# Tuning a minibinder against glycine cleavage system H protein

The target is a bacterial glycine cleavage system H protein.

Target sequence: MNVPEELRYSTDHEWVRTDGDVVRIGITDYAQDALGDVVFVQVPTVGQEVTAGDTFGEVESTKSVSDVFAPVSGTVVEVNEALADAPQSLNDDPYGDGWICTIRVSDPGQLDALLDAPAYQALVEG

Starting binder sequence: SGKLRRVVRELIRFFQENPGLSVEEFERLIRALLEQFLGFLNRRMRERGRRVVERFIEIYRREKNQ

The predicted pose of the binder on its target:
Amino acid sequence: MNVPEELRYSTDHEWVRTDGDVVRIGITDYAQDALGDVVFVQVPTVGQEVTAGDTFGEVESTKSVSDVFAPVSGTVVEVNEALADAPQSLNDDPYGDGWICTIRVSDPGQLDALLDAPAYQALVEG
Amino acid sequence: SGKLRRVVRELIRFFQENPGLSVEEFERLIRALLEQFLGFLNRRMRERGRRVVERFIEIYRREKNQ
Repeated sequence: MNVPEELRYSTDHEWVRTDGDVVRIGITDYAQDALGDVVFVQVPTVGQEVTAGDTFGEVESTKSVSDVFAPVSGTVVEVNEALADAPQSLNDDPYGDGWICTIRVSDPGQLDALLDAPAYQALVEG
Repeated sequence: SGKLRRVVRELIRFFQENPGLSVEEFERLIRALLEQFLGFLNRRMRERGRRVVERFIEIYRREKNQ
């Protein structure tokens, strides 16, 4: 189970990588393992405004369908278009090529509410 | 789109319900299943649907080799 120390995490198994006022988002190694082989990803729309806790994407695997929840409030800036052709990137490289979208955060103070790696580790091992 | 997502859910059901086919029979049948939905999908969605089917076939083949 890989939980990178530099990232922040939601309780819904999303990771968040900060780059100034823009954050990159995907699903964790735990989440992709629990889902199994991913076959379809519905990414958000560029320009979409989201509120933390909203569903804004979806991952479908051979085993199940799971919502992706916005870990922060803001505006979607980029989406990973490659997931249309290569949804398995969520399985193979969840923290790299498996990224889903970026969000320009409306209030950077939101990042303080996210879990650090030890807290997320405790959540999934609990 | 919601139309492609609905087709993908039918493909997932087919995959789950048919673990005992040969790879060749699975390929034939899952492609035939997608063909039943092509009139429901626009050209872009048909292209994506075909890639989804190829992904299912890869997974099925891999599982048969385990």

All structures and binding changes described here are computed predictions, not laboratory observations.

## 1. Positions 8 and 55

What do V to K at position 8 and R to P at position 55 do to binding? They greatly weaken predicted binding.

The binder's V8 rests on target F40, while its R55 pairs with target D37 and hydrogen-bonds to N91 and the V38 backbone. The candidate has no reliable placement. A buried lysine charge or a proline disrupting helix 3 could each explain that.

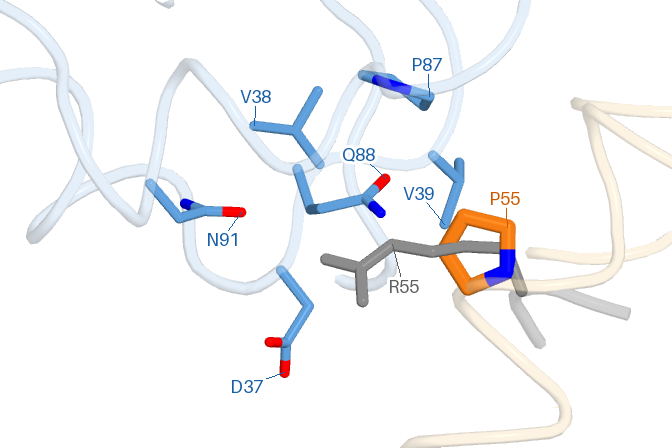
R to P at position 55, overlaid on the earlier pose, with the old side chain gray, the new one orange and target residues, including D37, V38 and N91, blue. Here and below, any dashes link polar atoms that lie close in one sampled model; some don't hold up in repeat predictions, and the text doesn't count them.

## 2. Positions 8, 16 and 56

Does a candidate with V to R at position 8, Q to D at position 16 and F to S at position 56 bind less well than the start? Yes, far less well, by prediction.

Originally, these positions respectively touch target F40, hydrogen-bond to the T62 backbone, and cover V39 and T62. No dependable pose emerges, perhaps because two oily side chains become polar.

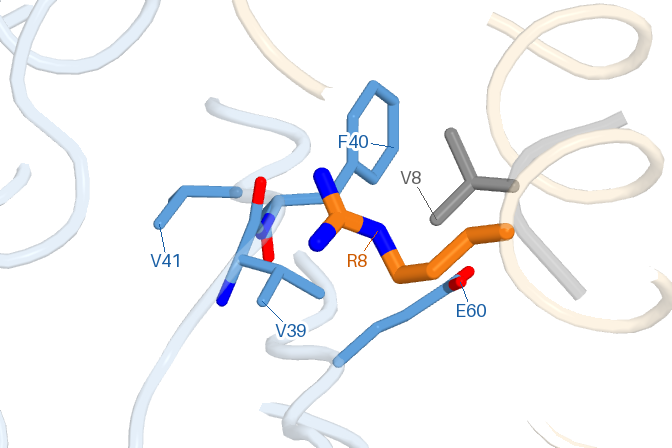
V to R at position 8, overlaid on the earlier pose near target F40 and E60.

## 3. Position 27

Can you tell whether E to A at position 27 improves affinity? No, predicted affinity is steady.

Neither side chain makes lasting contact with the target from this spot on helix 2. The start remains the best design so far.

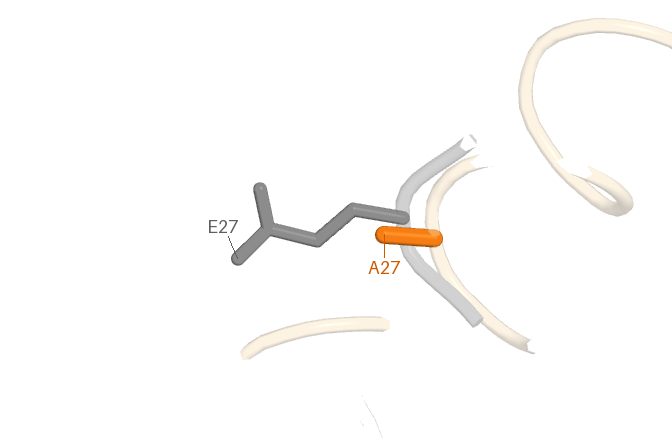
E to A at position 27, with no target residue close enough to draw.

## 4. Positions 5 and 55

Is binding diminished by R to F at position 5 and R to H at position 55? Yes, it is predicted to fall.

These binder arginines form salt bridges with target E58 and D37, respectively. The candidate's pose is uncertain, but phenylalanine and a short, mostly neutral histidine seem unlikely to preserve either pairing.

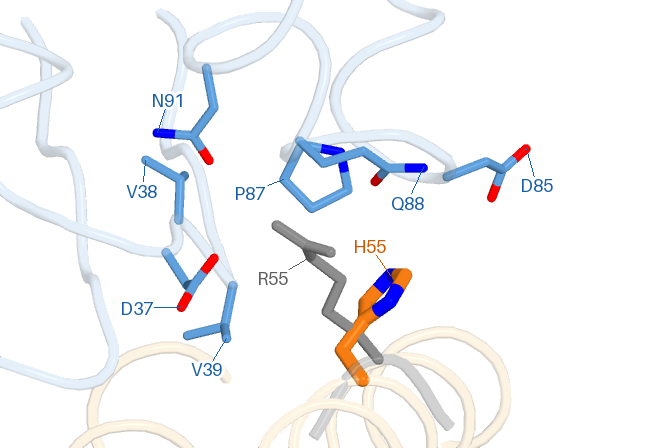
R to H at position 55, near target D37, Q88 and N91.

## 5. Position 15

Would F to S at position 15 be worth keeping? No, modelled binding declines.

The binder's F15 leans on target T62, whereas serine finds no steady partner. Binder I12 also loses target V39, and binder Q16 loses its hydrogen bond to T62, suggesting that the ring helps seat this stretch of helix 1.

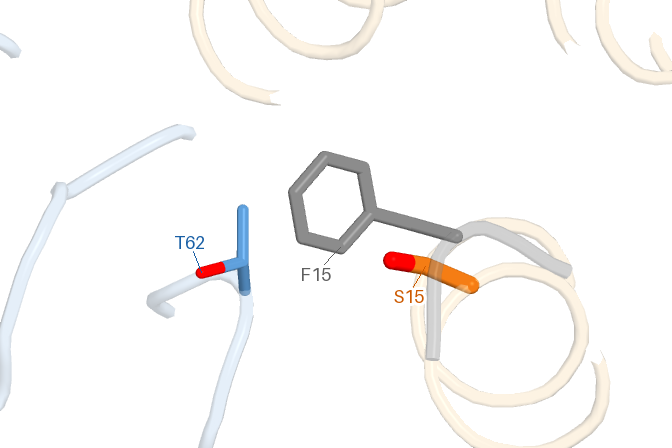
F to S at position 15, beside target T62.

## 6. Positions 5 and 51

What do R to L at position 5 and R to V at position 51 do to binding? They strengthen it in the prediction.

Salt bridges to target E58 and D85 disappear, but binder L5 lies against F40, E58 and E60, and binder V51 still touches D85. The binder's V8 and I12 now reach target E60, and its V52 reaches target F40. Broader packing apparently outweighs the lost charge pairs, though neither swap is tested alone. Both carry forward.

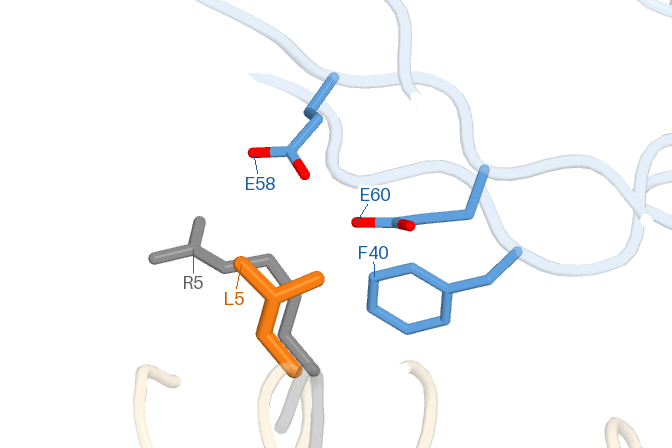
R to L at position 5, beside target F40, E58 and E60.

## 7. Positions 48 and 56

With R to G at position 48 and F to L at position 56, does the candidate bind less well than the best design so far? Yes, it is expected to bind far less well.

Binder R48 touches target F40 and A84 and hydrogen-bonds to the V41 backbone; binder F56 covers target V39 and T62. The candidate cannot be placed confidently. Glycine has no side chain to supply those contacts and may loosen the helix, but this candidate alone cannot separate the swaps.

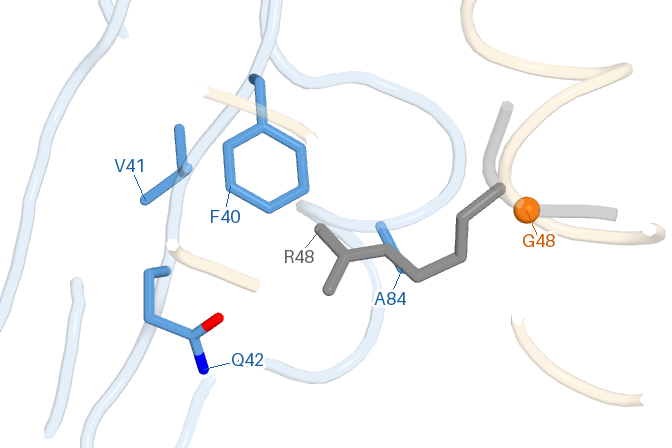
R to G at position 48, overlaid on the earlier pose near target F40, V41 and A84.

## 8. Positions 5 and 51

Would you say that L to Y at position 5 and V to W at position 51 improve affinity? No, computed affinity drops.

Binder Y5 keeps target E58 and E60 but loses F40, while binder W51 touches A84 as well as D85. The binder's R9 gains target V65, yet its V8, R9 and I12 all lose target E60. The larger rings may shift helix 1 out of place.

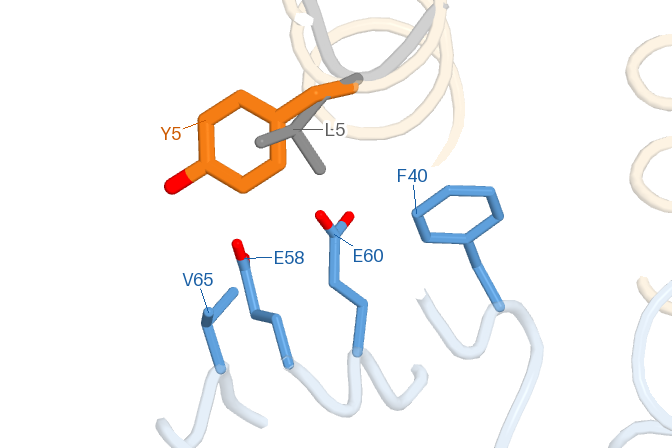
L to Y at position 5, near target F40, E58, E60 and V65.

## 9. Positions 15 and 62

Is binding diminished with F to L at position 15 and R to E at position 62? Yes, predicted binding falls sharply.

Beforehand, binder F15 meets target T62 and binder R62 pairs with target D37. Afterward, there is no trustworthy pose. Glutamate probably repels D37, and leucine may fill the ring's space poorly.

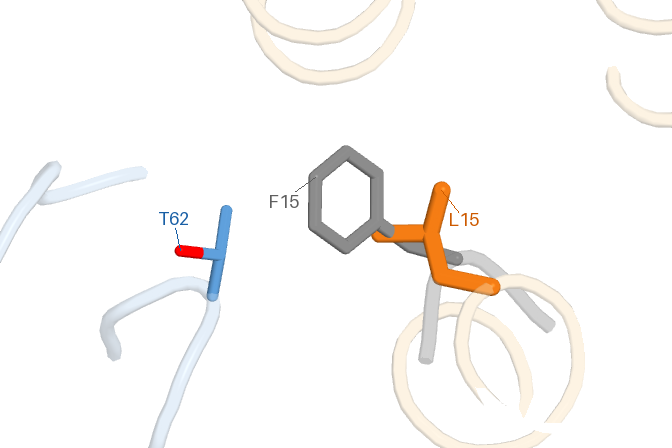
F to L at position 15, beside target T62.

## 10. Position 56

Would F to L at position 56, on its own, be worth keeping? Yes, modelled binding improves greatly, and the swap carries forward.

Leucine keeps target V39 and gives up T62. Binder I12 trades target E60 for T62, and binder V52 gains target V39, so the smaller side chain may let its neighbours settle better. Candidate 7 differs from this one only by glycine at position 48, which ties its decline to that swap.

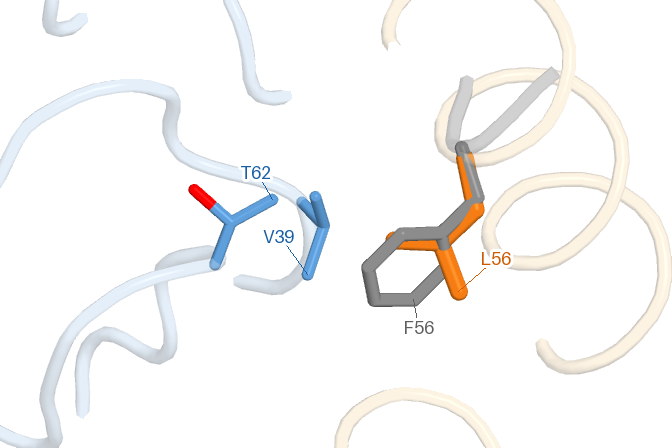
F to L at position 56, near target V39 and T62.

## 11. Positions 9 and 48

What happens to binding with R to M at position 9 and R to E at position 48? It is predicted to weaken severely.

Binder R9 bridges target E58 and E60, and binder R48 holds the target's V41 backbone. The new arrangement is unresolved, but methionine cannot form salt bridges and glutamate cannot donate that hydrogen bond, so either could be costly.

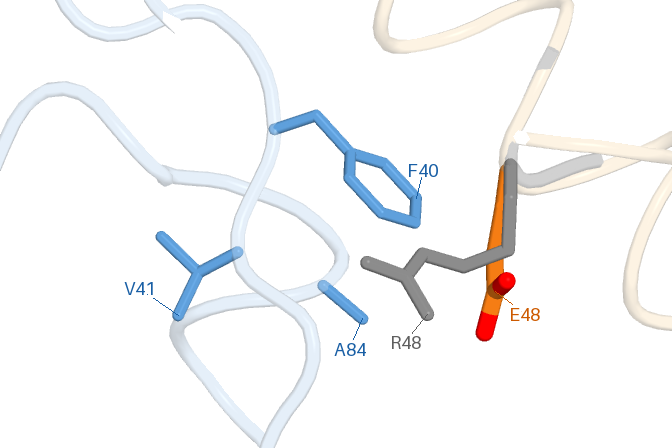
R to E at position 48, overlaid on the earlier pose near target F40, V41 and A84.

## 12. Positions 16, 52 and 55

Does a candidate with Q to L at position 16, V to L at position 52 and R to M at position 55 bind less well? Yes, its computed binding is much weaker.

Binder Q16 and R55 hydrogen-bond to the target backbone at T62 and V38, while binder V52 nestles against target V39 and F40. No convincing pose results. Plausibly, the oily replacements leave polar partners unsatisfied, or the larger residue at 52 crowds the interface.

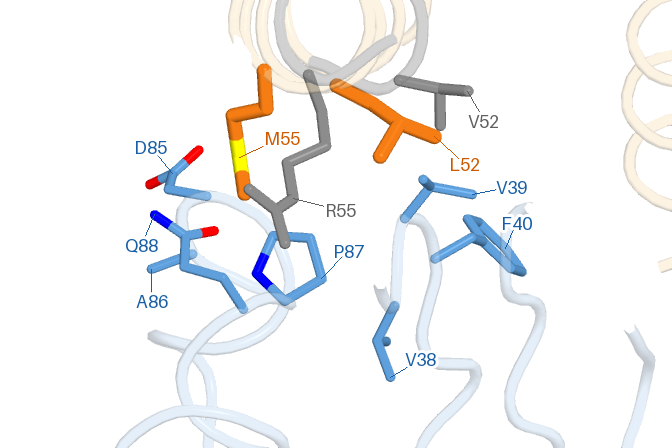
R to M at position 55 and V to L at position 52, overlaid on the earlier pose near target V38, V39, F40 and Q88.

## 13. Positions 48 and 56

Do you think R to K at position 48 and L to I at position 56 improve affinity? No, predicted affinity drops steeply.

Binder I56 still meets target V39, but binder K48 only grazes target A84, losing F40 and the V41 hydrogen bond. Positive charge alone seems a poor substitute for arginine's reach and flat tip, although isoleucine's different branching may also contribute.

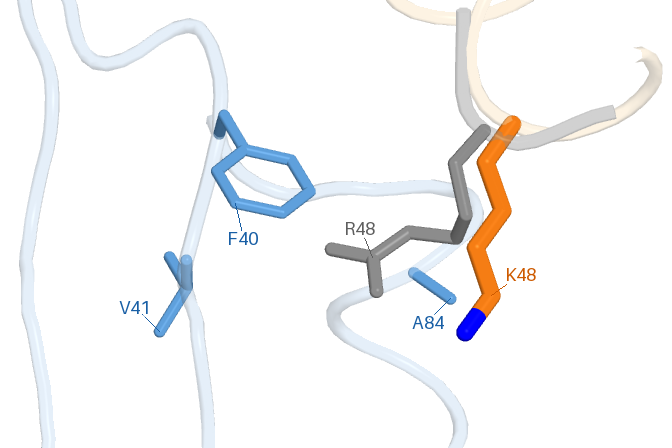
R to K at position 48, near target F40, V41 and A84.

## 14. Positions 40, 54 and 65

Is binding diminished by F to L at binder position 40, E to D at position 54 and N to A at position 65? No, modelled binding is essentially undiminished.

None of these positions steadily touches the target, before or after. Binder V8 loses target E60 at little apparent cost. The best design so far stays unchanged.

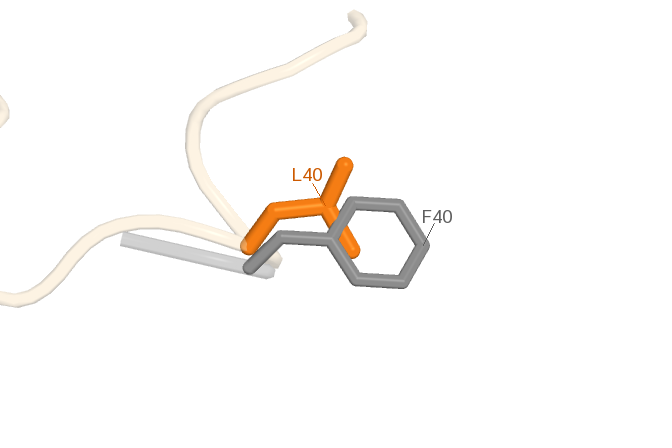
F to L at binder position 40, with no target residue near enough to show.

## 15. Positions 4 and 55

Would L to R at position 4 and R to H at position 55 be worth adopting? No, expected binding declines markedly.

Binder position 4 loses its hold on target F40. Binder H55 touches target P87 and hydrogen-bonds to Q88, but abandons D37, V38 and V39, while binder I59 loses target T62. Histidine's new contacts seem too little to offset these losses.

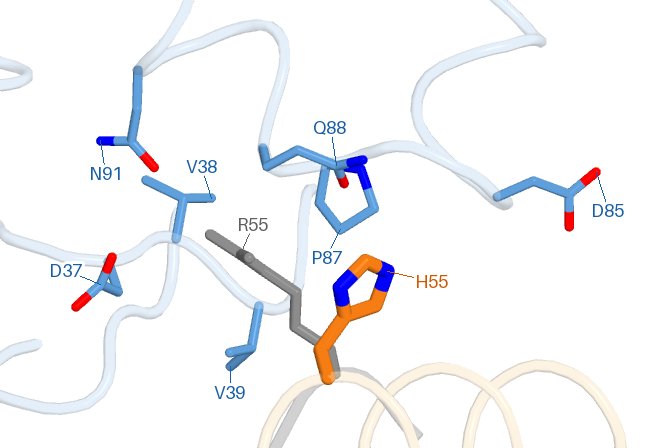
R to H at position 55, near target D37, V38, P87 and Q88.

## 16. Positions 43, 44 and 63

What do R to E at position 43, R to E at position 44 and E to D at position 63 do to binding? They strengthen predicted binding, and all are kept.

Binder E63 sits close to the like charge of target D37, and the shorter aspartate does not, which may ease repulsion. Binder positions 43 and 44 have no steady target partners either way, so contacts cannot explain any part they play.

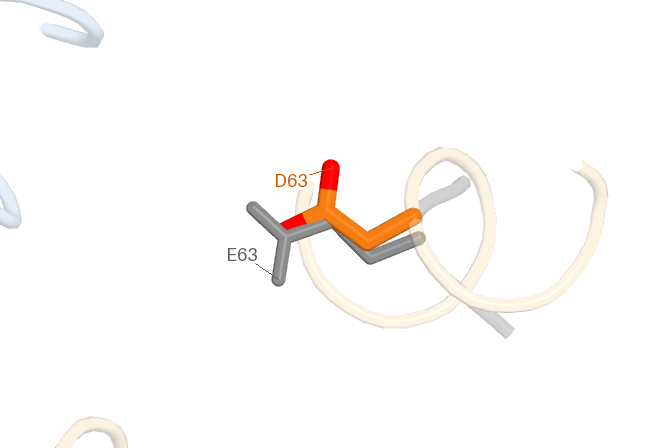
E to D at position 63, with no target residue within drawing range.

## The final design and what the target wants

Candidate 16 is the best overall, with far better predicted binding than the start. It carries the new residues L5, E43, E44, V51, L56 and D63.

Final binder sequence: SGKLLRVVRELIRFFQENPGLSVEEFERLIRALLEQFLGFLNEEMRERGRVVVERLIEIYRRDKNQ

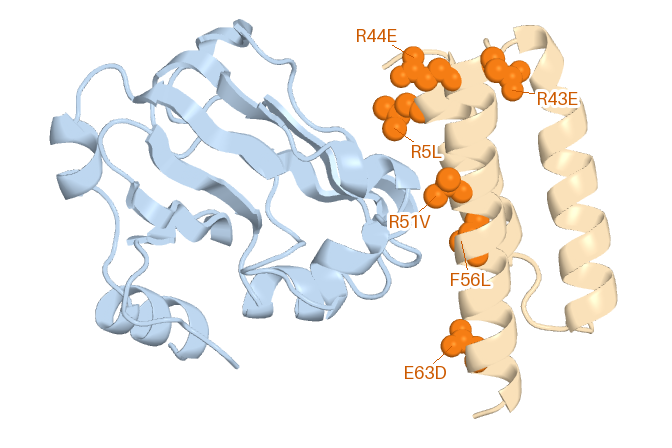
The final complex, with the target pale blue, the binder pale orange and side chains that differ from the start as orange spheres.

The predictions favor a hydrophobic centre on binder helices 1 and 3, where L4, L5, V8, I12, V52 and L56 cover target V39 and F40. Moderate size appears to suit this patch, with leucine preferred to phenylalanine at 56. Beside target T62, they favor a bulky residue such as binder F15, accompanied by I59.

Around that centre, they favor binder arginines with specific target partners: R48 for the V41 backbone, R55 for D37 and the V38 backbone, R9 for E58 and E60, and R62 for D37. Binder Q16 adds a hydrogen bond to the target's T62 backbone. Of these, only R48's importance is isolated; the rest is inferred from combined swaps. Not every salt bridge is needed, since leucine at 5 and valine at 51 together outperform arginines.

The predictions argue against charges in the hydrophobic centre, large rings at 5 and 51 together, proline or glycine in place of helix 3's anchoring arginines, and acidic side chains close to target D37.